The binder covered a run of β-strands near the C-terminus of CcmA, a cell-shape protein from a candidate-phylum bacterium. This surface offered backbone groups for strand pairing, several hydrophobic side chains and an acidic turn between the strands.

Target sequence: MEKNQSGINNIIGEGTHISGKIFVPGSMRVDGQIDGEMTVSEMLTVGKSGNLKGTINTKDAVIGGIVDGKLVVKNRIELQKTAKVNIDLVCKYLIVEEGVVFDGTCSMSKQELFDKGTKGKNEQ

Starting minibinder, 86 residues: SPEPLDRPVMAAPDGNWFPTFRDVRFGRAYAGGRVVLERGDRAYLFDQERLTVKRLLDPDDIDDYEPYDYDPDDPDAPLVTFERLQ

Here is the predicted structure of the unmutated complex.
Amino acid sequence: MEKNQSGINNIIGEGTHISGKIFVPGSMRVDGQIDGEMTVSEMLTVGKSGNLKGTINTKDAVIGGIVDGKLVVKNRIELQKTAKVNIDLVCKYLIVEEGVVFDGTCSMSKQELFDKGTKGKNEQ
Amino acid sequence: SPEPLDRPVMAAPDGNWFPTFRDVRFGRAYAGGRVVLERGDRAYLFDQERLTVKRLLDPDDIDDYEPYDYDPDDPDAPLVTFERLQ
């Protein structure tokens, strides 16, 4: 029996543009452009050329490209040095490499706080 | 002297807060939840355990700083605000 690594189930290549709702039961790498809602059950990787806009839910994430919107990560997110993000982020662990450009909010909790109204518009 | 970290990790200090970063570039991280934030031509040391900000005179030397009275209404401040969940 061959043993295949489980890993990236889907790769969205550079130049591809997808709009809508996407559900990936495993892991996904994005080097293209996605607008809308995305749920990735395991690992979302956004390459340097990747550009995501909208609402994203995943277990773990590695971001090397552009993300604009809301990003809910159940566990761990890593922002690589090439990342440029404008996000409302929810996670447990955030790793930020030197060089990352970040604009937005970051809600970190060891308990579930996903969408409990933590990003209300009345805080200043 | 403090040693920078290869893979800085930021985690909820008490599980119930979130900062707002105003167009910052993240710099080097250090032990104790400290991280350099750069905005424009200024550099700051953010200490997430103490919730303090110091203005650095040299972004590569976190011991070379001046007192900084954080003002959330200052358009040049790298950290605008944060909220705690009750």

At the start, the binder's N-terminal loop lay along target Y93 to V96, its first strand paired with target G104 and C106, and its second with target G99, V100 and F102. All structures and binding changes here were computed, and none was measured at the bench. Each round mutated the best design so far, called the template.

## Round 1: R22H+D23L

Predicted binding was reduced by R22H+D23L. In the template, R22 at the end of the first strand only grazed target F102 and D103, while D23 in the following turn made a backbone hydrogen bond to target D103. The variant could not be placed reliably, so its contacts did not reveal which mutation was responsible.

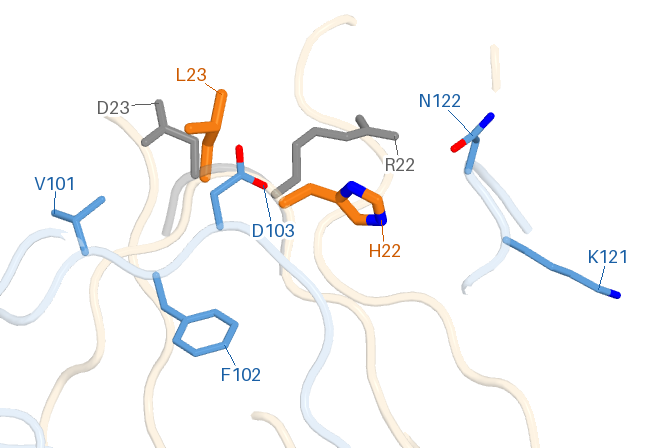
R22H+D23L near target V101, F102 and D103, with old side chains in gray, new ones in orange and target residues in blue. Here and below, any dashes link polar atoms that lie close in one sampled model; the description keeps to bonds found in a majority of the models.

## Round 2: A11V+R28K

With A11V+R28K, predicted affinity rose sharply, and this became the template. In the loop, A11 had rested against target Y93. V11 instead lay against target L94 and took over the backbone hydrogen bond that binder M10 had made to it. Binder V9 now paired with the backbone of target V96, and binder P8 and M10 met target I95. On the second strand, K28 touched target E98 without arginine's salt bridge.

The loop had thus changed register. Valine is β-branched and favors an extended backbone, which makes it the likelier cause, although this round did not separate the mutations.

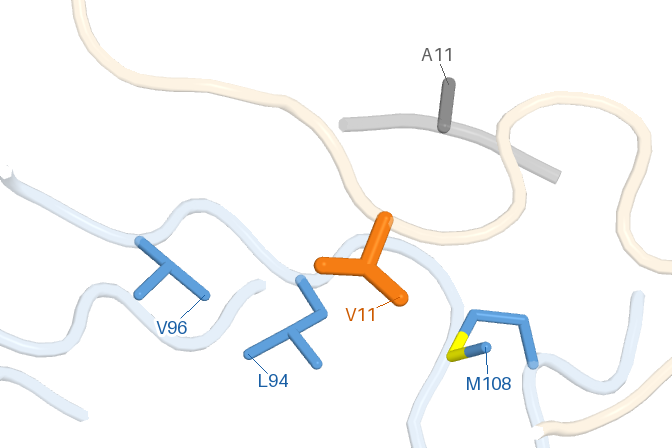
A11V beside target L94, V96 and M108, with the old binder laid onto the new pose.

## Round 3: F26L+K28R

The calculation strongly disfavored F26L+K28R and gave no dependable pose. F26, on the second strand, had lain against target V96 and F102 while its backbone paired with target G99 and V100. Since arginine at 28 had allowed a pose in the starting design, suspicion falls on the leucine, which may cover this hydrophobic patch less well than a ring.

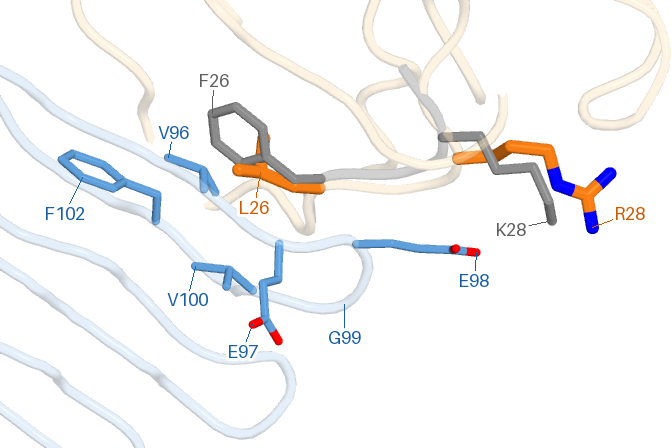
F26L+K28R overlaid on the earlier pose, near target V96, E98 and F102.

## Round 4: F26W+G27N

F26W+G27N made the design much less likely to bind, by the model. F26 had spanned target V96 and F102, with G27 just brushing target E98, and the variant had no trustworthy placement. Tryptophan may have been too bulky, or position 27 may need glycine's small size and backbone freedom.

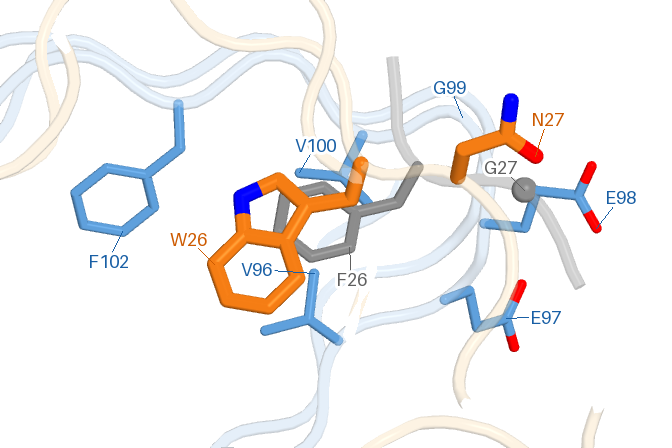
F26W+G27N with target V96 through V100 and F102.

## Round 5: P8V+F18M

P8V+F18M underperformed the template in silico. P8 had touched target I95 and E97, whereas V8 lay against target V96 and paired with its backbone. The pose shifted, and despite a new salt bridge from binder R7 to target E78, the loop lost the backbone bonds made by V9 and V11. On the first strand, M18 kept phenylalanine's contact with target S107 and added T105. Proline, which lacks an amide hydrogen, may help at 8 by discouraging a competing register.

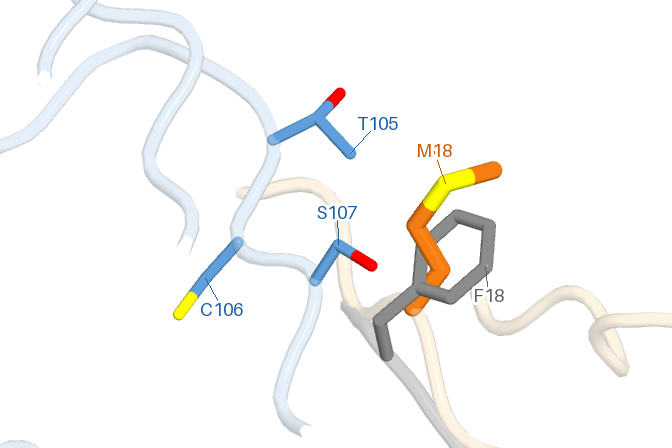
F18M beside target T105, C106 and S107.

## Round 6: A12L+P19V

Predicted binding was improved by A12L+P19V, and both mutations joined V11 and K28 in the template. L12 kept alanine's contact with target M108 and added a backbone hydrogen bond to target K110. V19 kept proline's pairing with target C106 but no longer touched M108. Nearby, binder G15 and N16 gained hydrogen bonds to target K110, while those from binder T20 to target T105 and binder D23 to target F102 disappeared. K28 now met target E98 through a salt bridge.

Leucine offers methionine more hydrophobic surface, and valine suits a strand better than proline, so either could have helped settle the intervening loop.

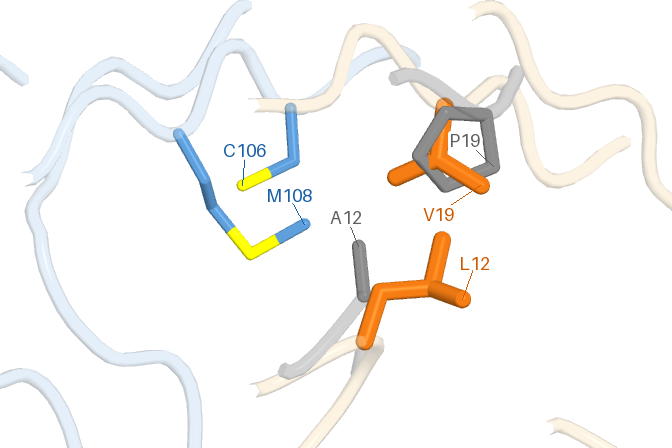
A12L+P19V with target C106 and M108.

## Round 7: G15L+G27R

Predicted affinity fell steeply with G15L+G27R. The backbone of G15, in the loop, had bonded to target K110, and G27 had lain at the fringe of target E98. No reliable pose emerged. Glycine can adopt backbone angles that strain other residues, so either replacement may have distorted the binder itself.

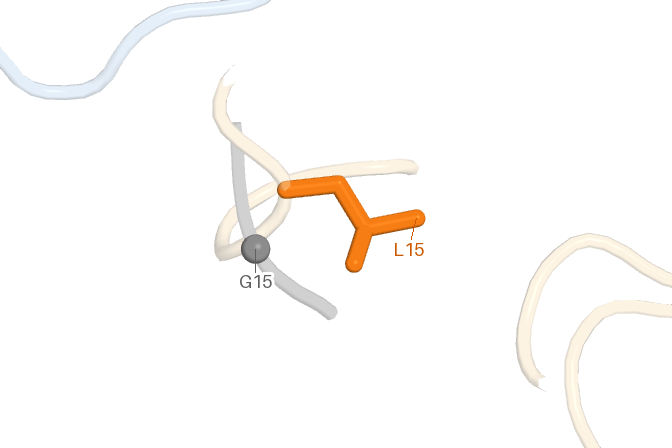
G15L, with no target residue close enough to be drawn.

## Round 8: D23K+V36I

D23K+V36I left predicted binding essentially unchanged, and the template was kept. K23 made the same backbone hydrogen bond to target D103 as aspartate had, suggesting that charge mattered little in this turn. Position 36, on the third strand, had no consistent target contact as either valine or isoleucine.

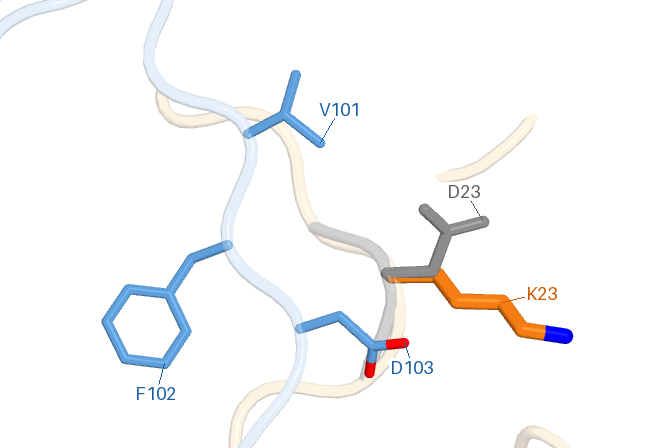
D23K near target V101, F102 and D103.

## Round 9: R22Y+K28L

By the model, R22Y+K28L was far less likely to bind, and its placement was uncertain. R22 had made only glancing contact with target F102 and D103, but K28 had formed a salt bridge with target E98. Leucine cannot complement that acidic turn, a plausible cost, though the tyrosine may also have contributed.

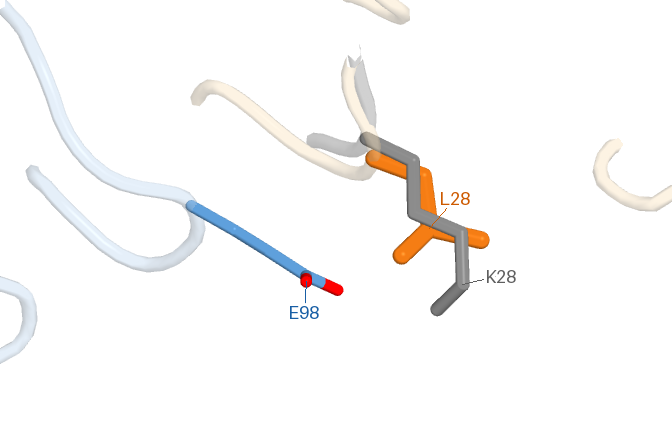
K28L beside target E98, with the variant laid onto the earlier pose.

## Round 10: V9P+K28Y

V9P+K28Y greatly reduced predicted binding. V9 had both touched target V96 and paired with its backbone. P9 did neither and lay against target I95, which binder P8 and M10 no longer reached. Y28 only skimmed target E98, where lysine had made a salt bridge. Proline's inability to donate a backbone hydrogen bond and the lost charge could both have mattered.

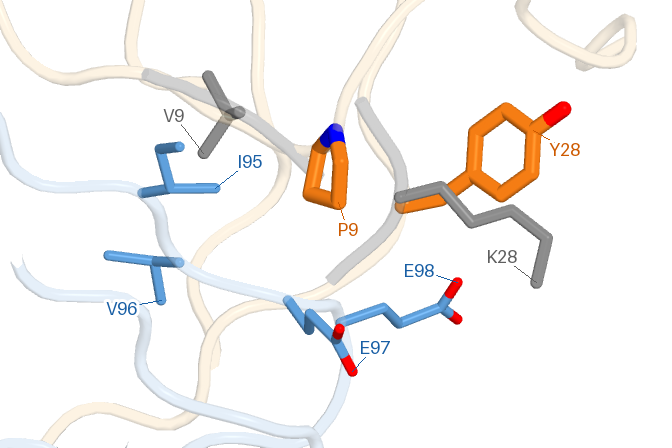
V9P+K28Y along target I95 through E98.

## Round 11: V19D+F21A

V19D+F21A underperformed by a wide margin in silico, leaving no credible pose. In the template's first strand, V19 had sat against target C106 and paired with it, while F21 touched target F102 and paired with G104. A carboxylate is costly to bury and alanine covers far less than a ring, so both mutations probably eroded the hydrophobic contact along this strand.

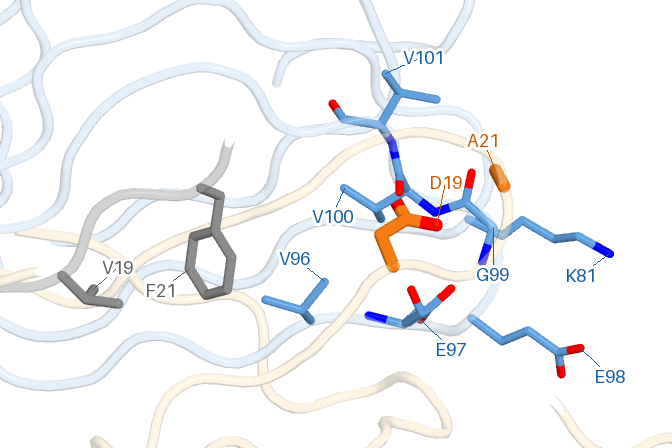
V19D+F21A overlaid on the earlier pose, with target K81 and V96 through V101.

## Round 12: P8S+F26G

P8S+F26G was heavily disfavored by the calculation. P8 had lain across target I95, V96 and E97, and F26 had also reached target V96. The variant could not be positioned with confidence. Removing both nonpolar rings probably uncovered that valine and loosened the binder's backbone.

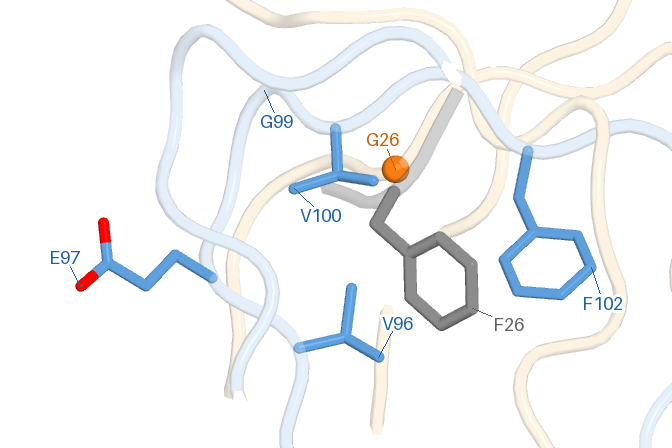
F26G overlaid on the earlier pose, near target V96, V100 and F102.

## Round 13: F21I+R22M

A large fall in predicted affinity followed F21I+R22M. Yet I21 preserved both the contact with target F102 and the pairing with G104, and M22 remained as peripheral as arginine had been. Farther away, binder G15 lost its bond to target K110 and binder K28 its salt bridge to target E98, while other hydrogen bonds appeared. The local contacts did not explain so large a drop.

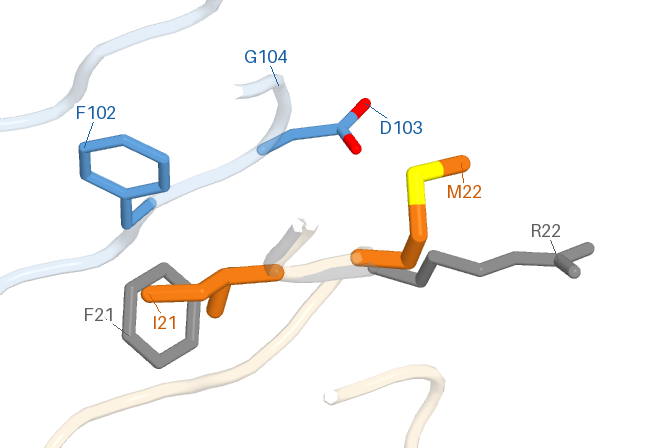
F21I+R22M beside target F102, D103 and G104.

## Round 14: P8M+V19K

Predicted binding was much reduced with P8M+V19K, and no pose was convincing. P8 had covered target I95 to E97, and V19 had rested on target C106. Like aspartate earlier, lysine put a charge at a nonpolar contact, but replacing the loop's proline could also account for the result.

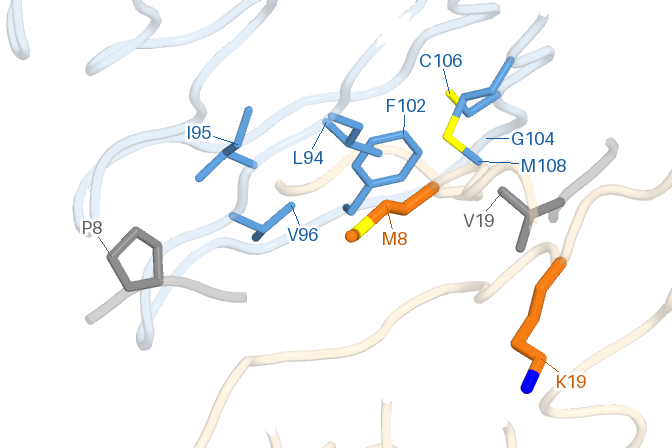
P8M+V19K overlaid on the earlier pose, with target residues including I95, V96, C106 and M108.

## Round 15: P8F+V11S

The P8F+V11S variant fell far short of the template in silico. F8 traded proline's side-chain contacts for a backbone bond to target V96, replacing the one from binder V9. S11 made no lasting contact where valine had engaged target L94 and M108, and binder M10 resumed pairing with target L94. The loop had slipped out of the template's register, and either mutation could have prompted that.

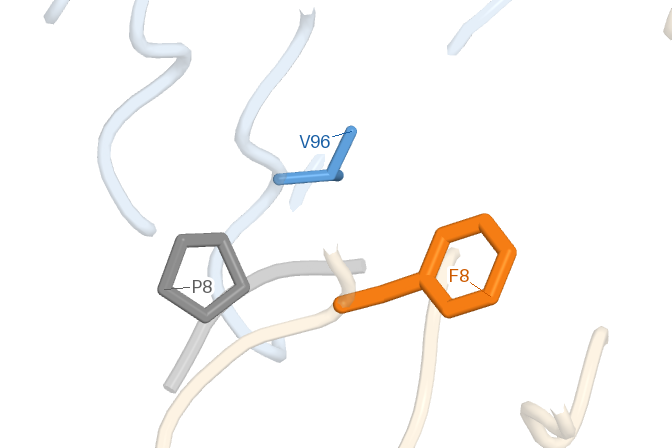
P8F beside target V96, with the old binder laid onto the new pose.

## Round 16: V11S+L12A

Predicted affinity dropped sharply for V11S+L12A. S11 left target L94 and M108 for Y93, and A12 still touched target M108 but lost the bond to K110. Again binder M10 paired with target L94, and binder V9 let go of target V96. Alanine at 12 had been compatible with the newer register in round 2, so the small, polar serine probably caused the slip.

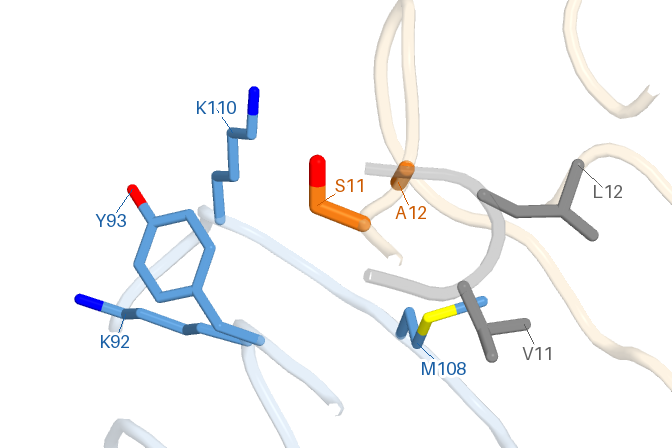
V11S+L12A near target Y93, M108 and K110, with the old binder laid onto the new pose.

## Round 17: V11A+R25K

V11A+R25K left the design much less likely to bind, according to the model. On the second strand, K25 retained arginine's contacts with target G99 and V101. A11, however, scarcely reached target L94, losing valine's backbone bond there and its contact with M108, and binder V9 and M10 lost packing too. This points to position 11, although a cost from K25 cannot be excluded.

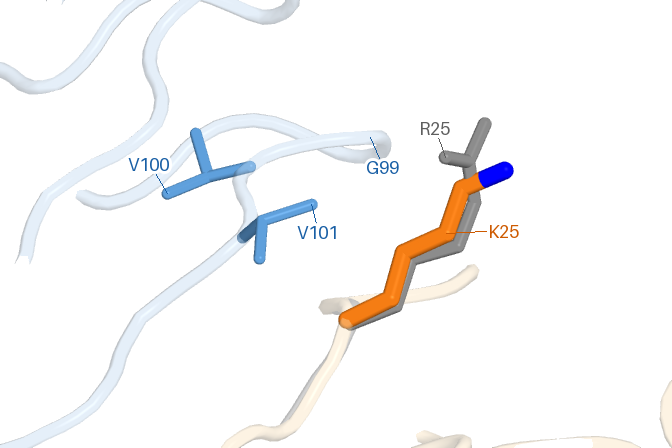
R25K beside target G99, V100 and V101.

## Round 18: P13I+F26I

The calculation disfavored P13I+F26I by a large margin. In the loop, I13 touched target M108 but gave up proline's backbone bond to K110, and binder G15 and N16 lost their bonds to that lysine as well. I26 kept the strand pairing and the contact with target V96, and added packing against V100. The visible damage lay in the loop, though the missing aromatic ring may also have counted.

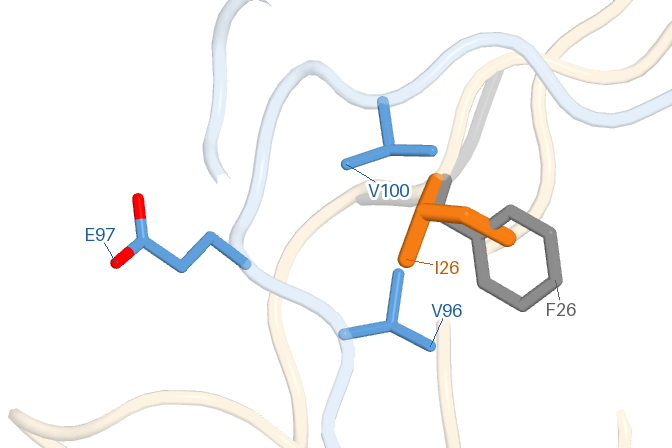
F26I near target V96, E97 and V100, with the old binder laid onto the new pose.

## What the predictions favor

The best design was the round 6 template, carrying A11V+A12L+P19V+R28K. It far outperformed the starting design in silico, and its interface was modelled with confidence.

Final sequence: SPEPLDRPVMVLPDGNWFVTFRDVRFGKAYAGGRVVLERGDRAYLFDQERLTVKRLLDPDDIDDYEPYDYDPDDPDAPLVTFERLQ

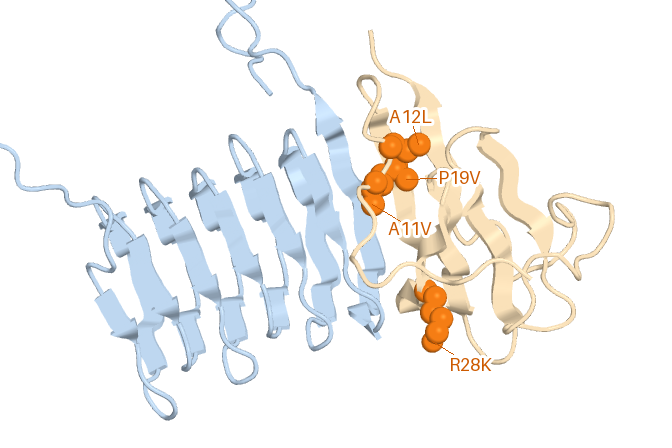
The final complex, with the target in pale blue, the binder in pale orange and side chains that differ from the start as orange spheres.

Because mutations came in pairs, preferences at single positions are inferences. The predictions favor a binder that pairs its backbone along target L94 to M108 and covers the adjoining hydrophobic side chains. In the binder's loop, that means valine at 11 against target L94, a residue at 9 able to pair with target V96, and proline at 8, which appears to hold the register. Binder L12 against target M108, followed by P13, G15 and N16 bonding to target K110, extends the interface.

On the binder's strands, the calculation favors a nonpolar strand former at 19 against target C106, phenylalanines at 21 and 26 against target F102 and V96 respectively, glycine at 27, and a positive side chain at 28 for target E98. Binder positions 23 and 36 tolerated lysine and isoleucine. The changes to avoid in the binder, by these predictions, are a small or polar residue at 11, proline at 9, charge at 19, loss of charge at 28, and replacement of P8, P13, G15, G27, F21 or F26.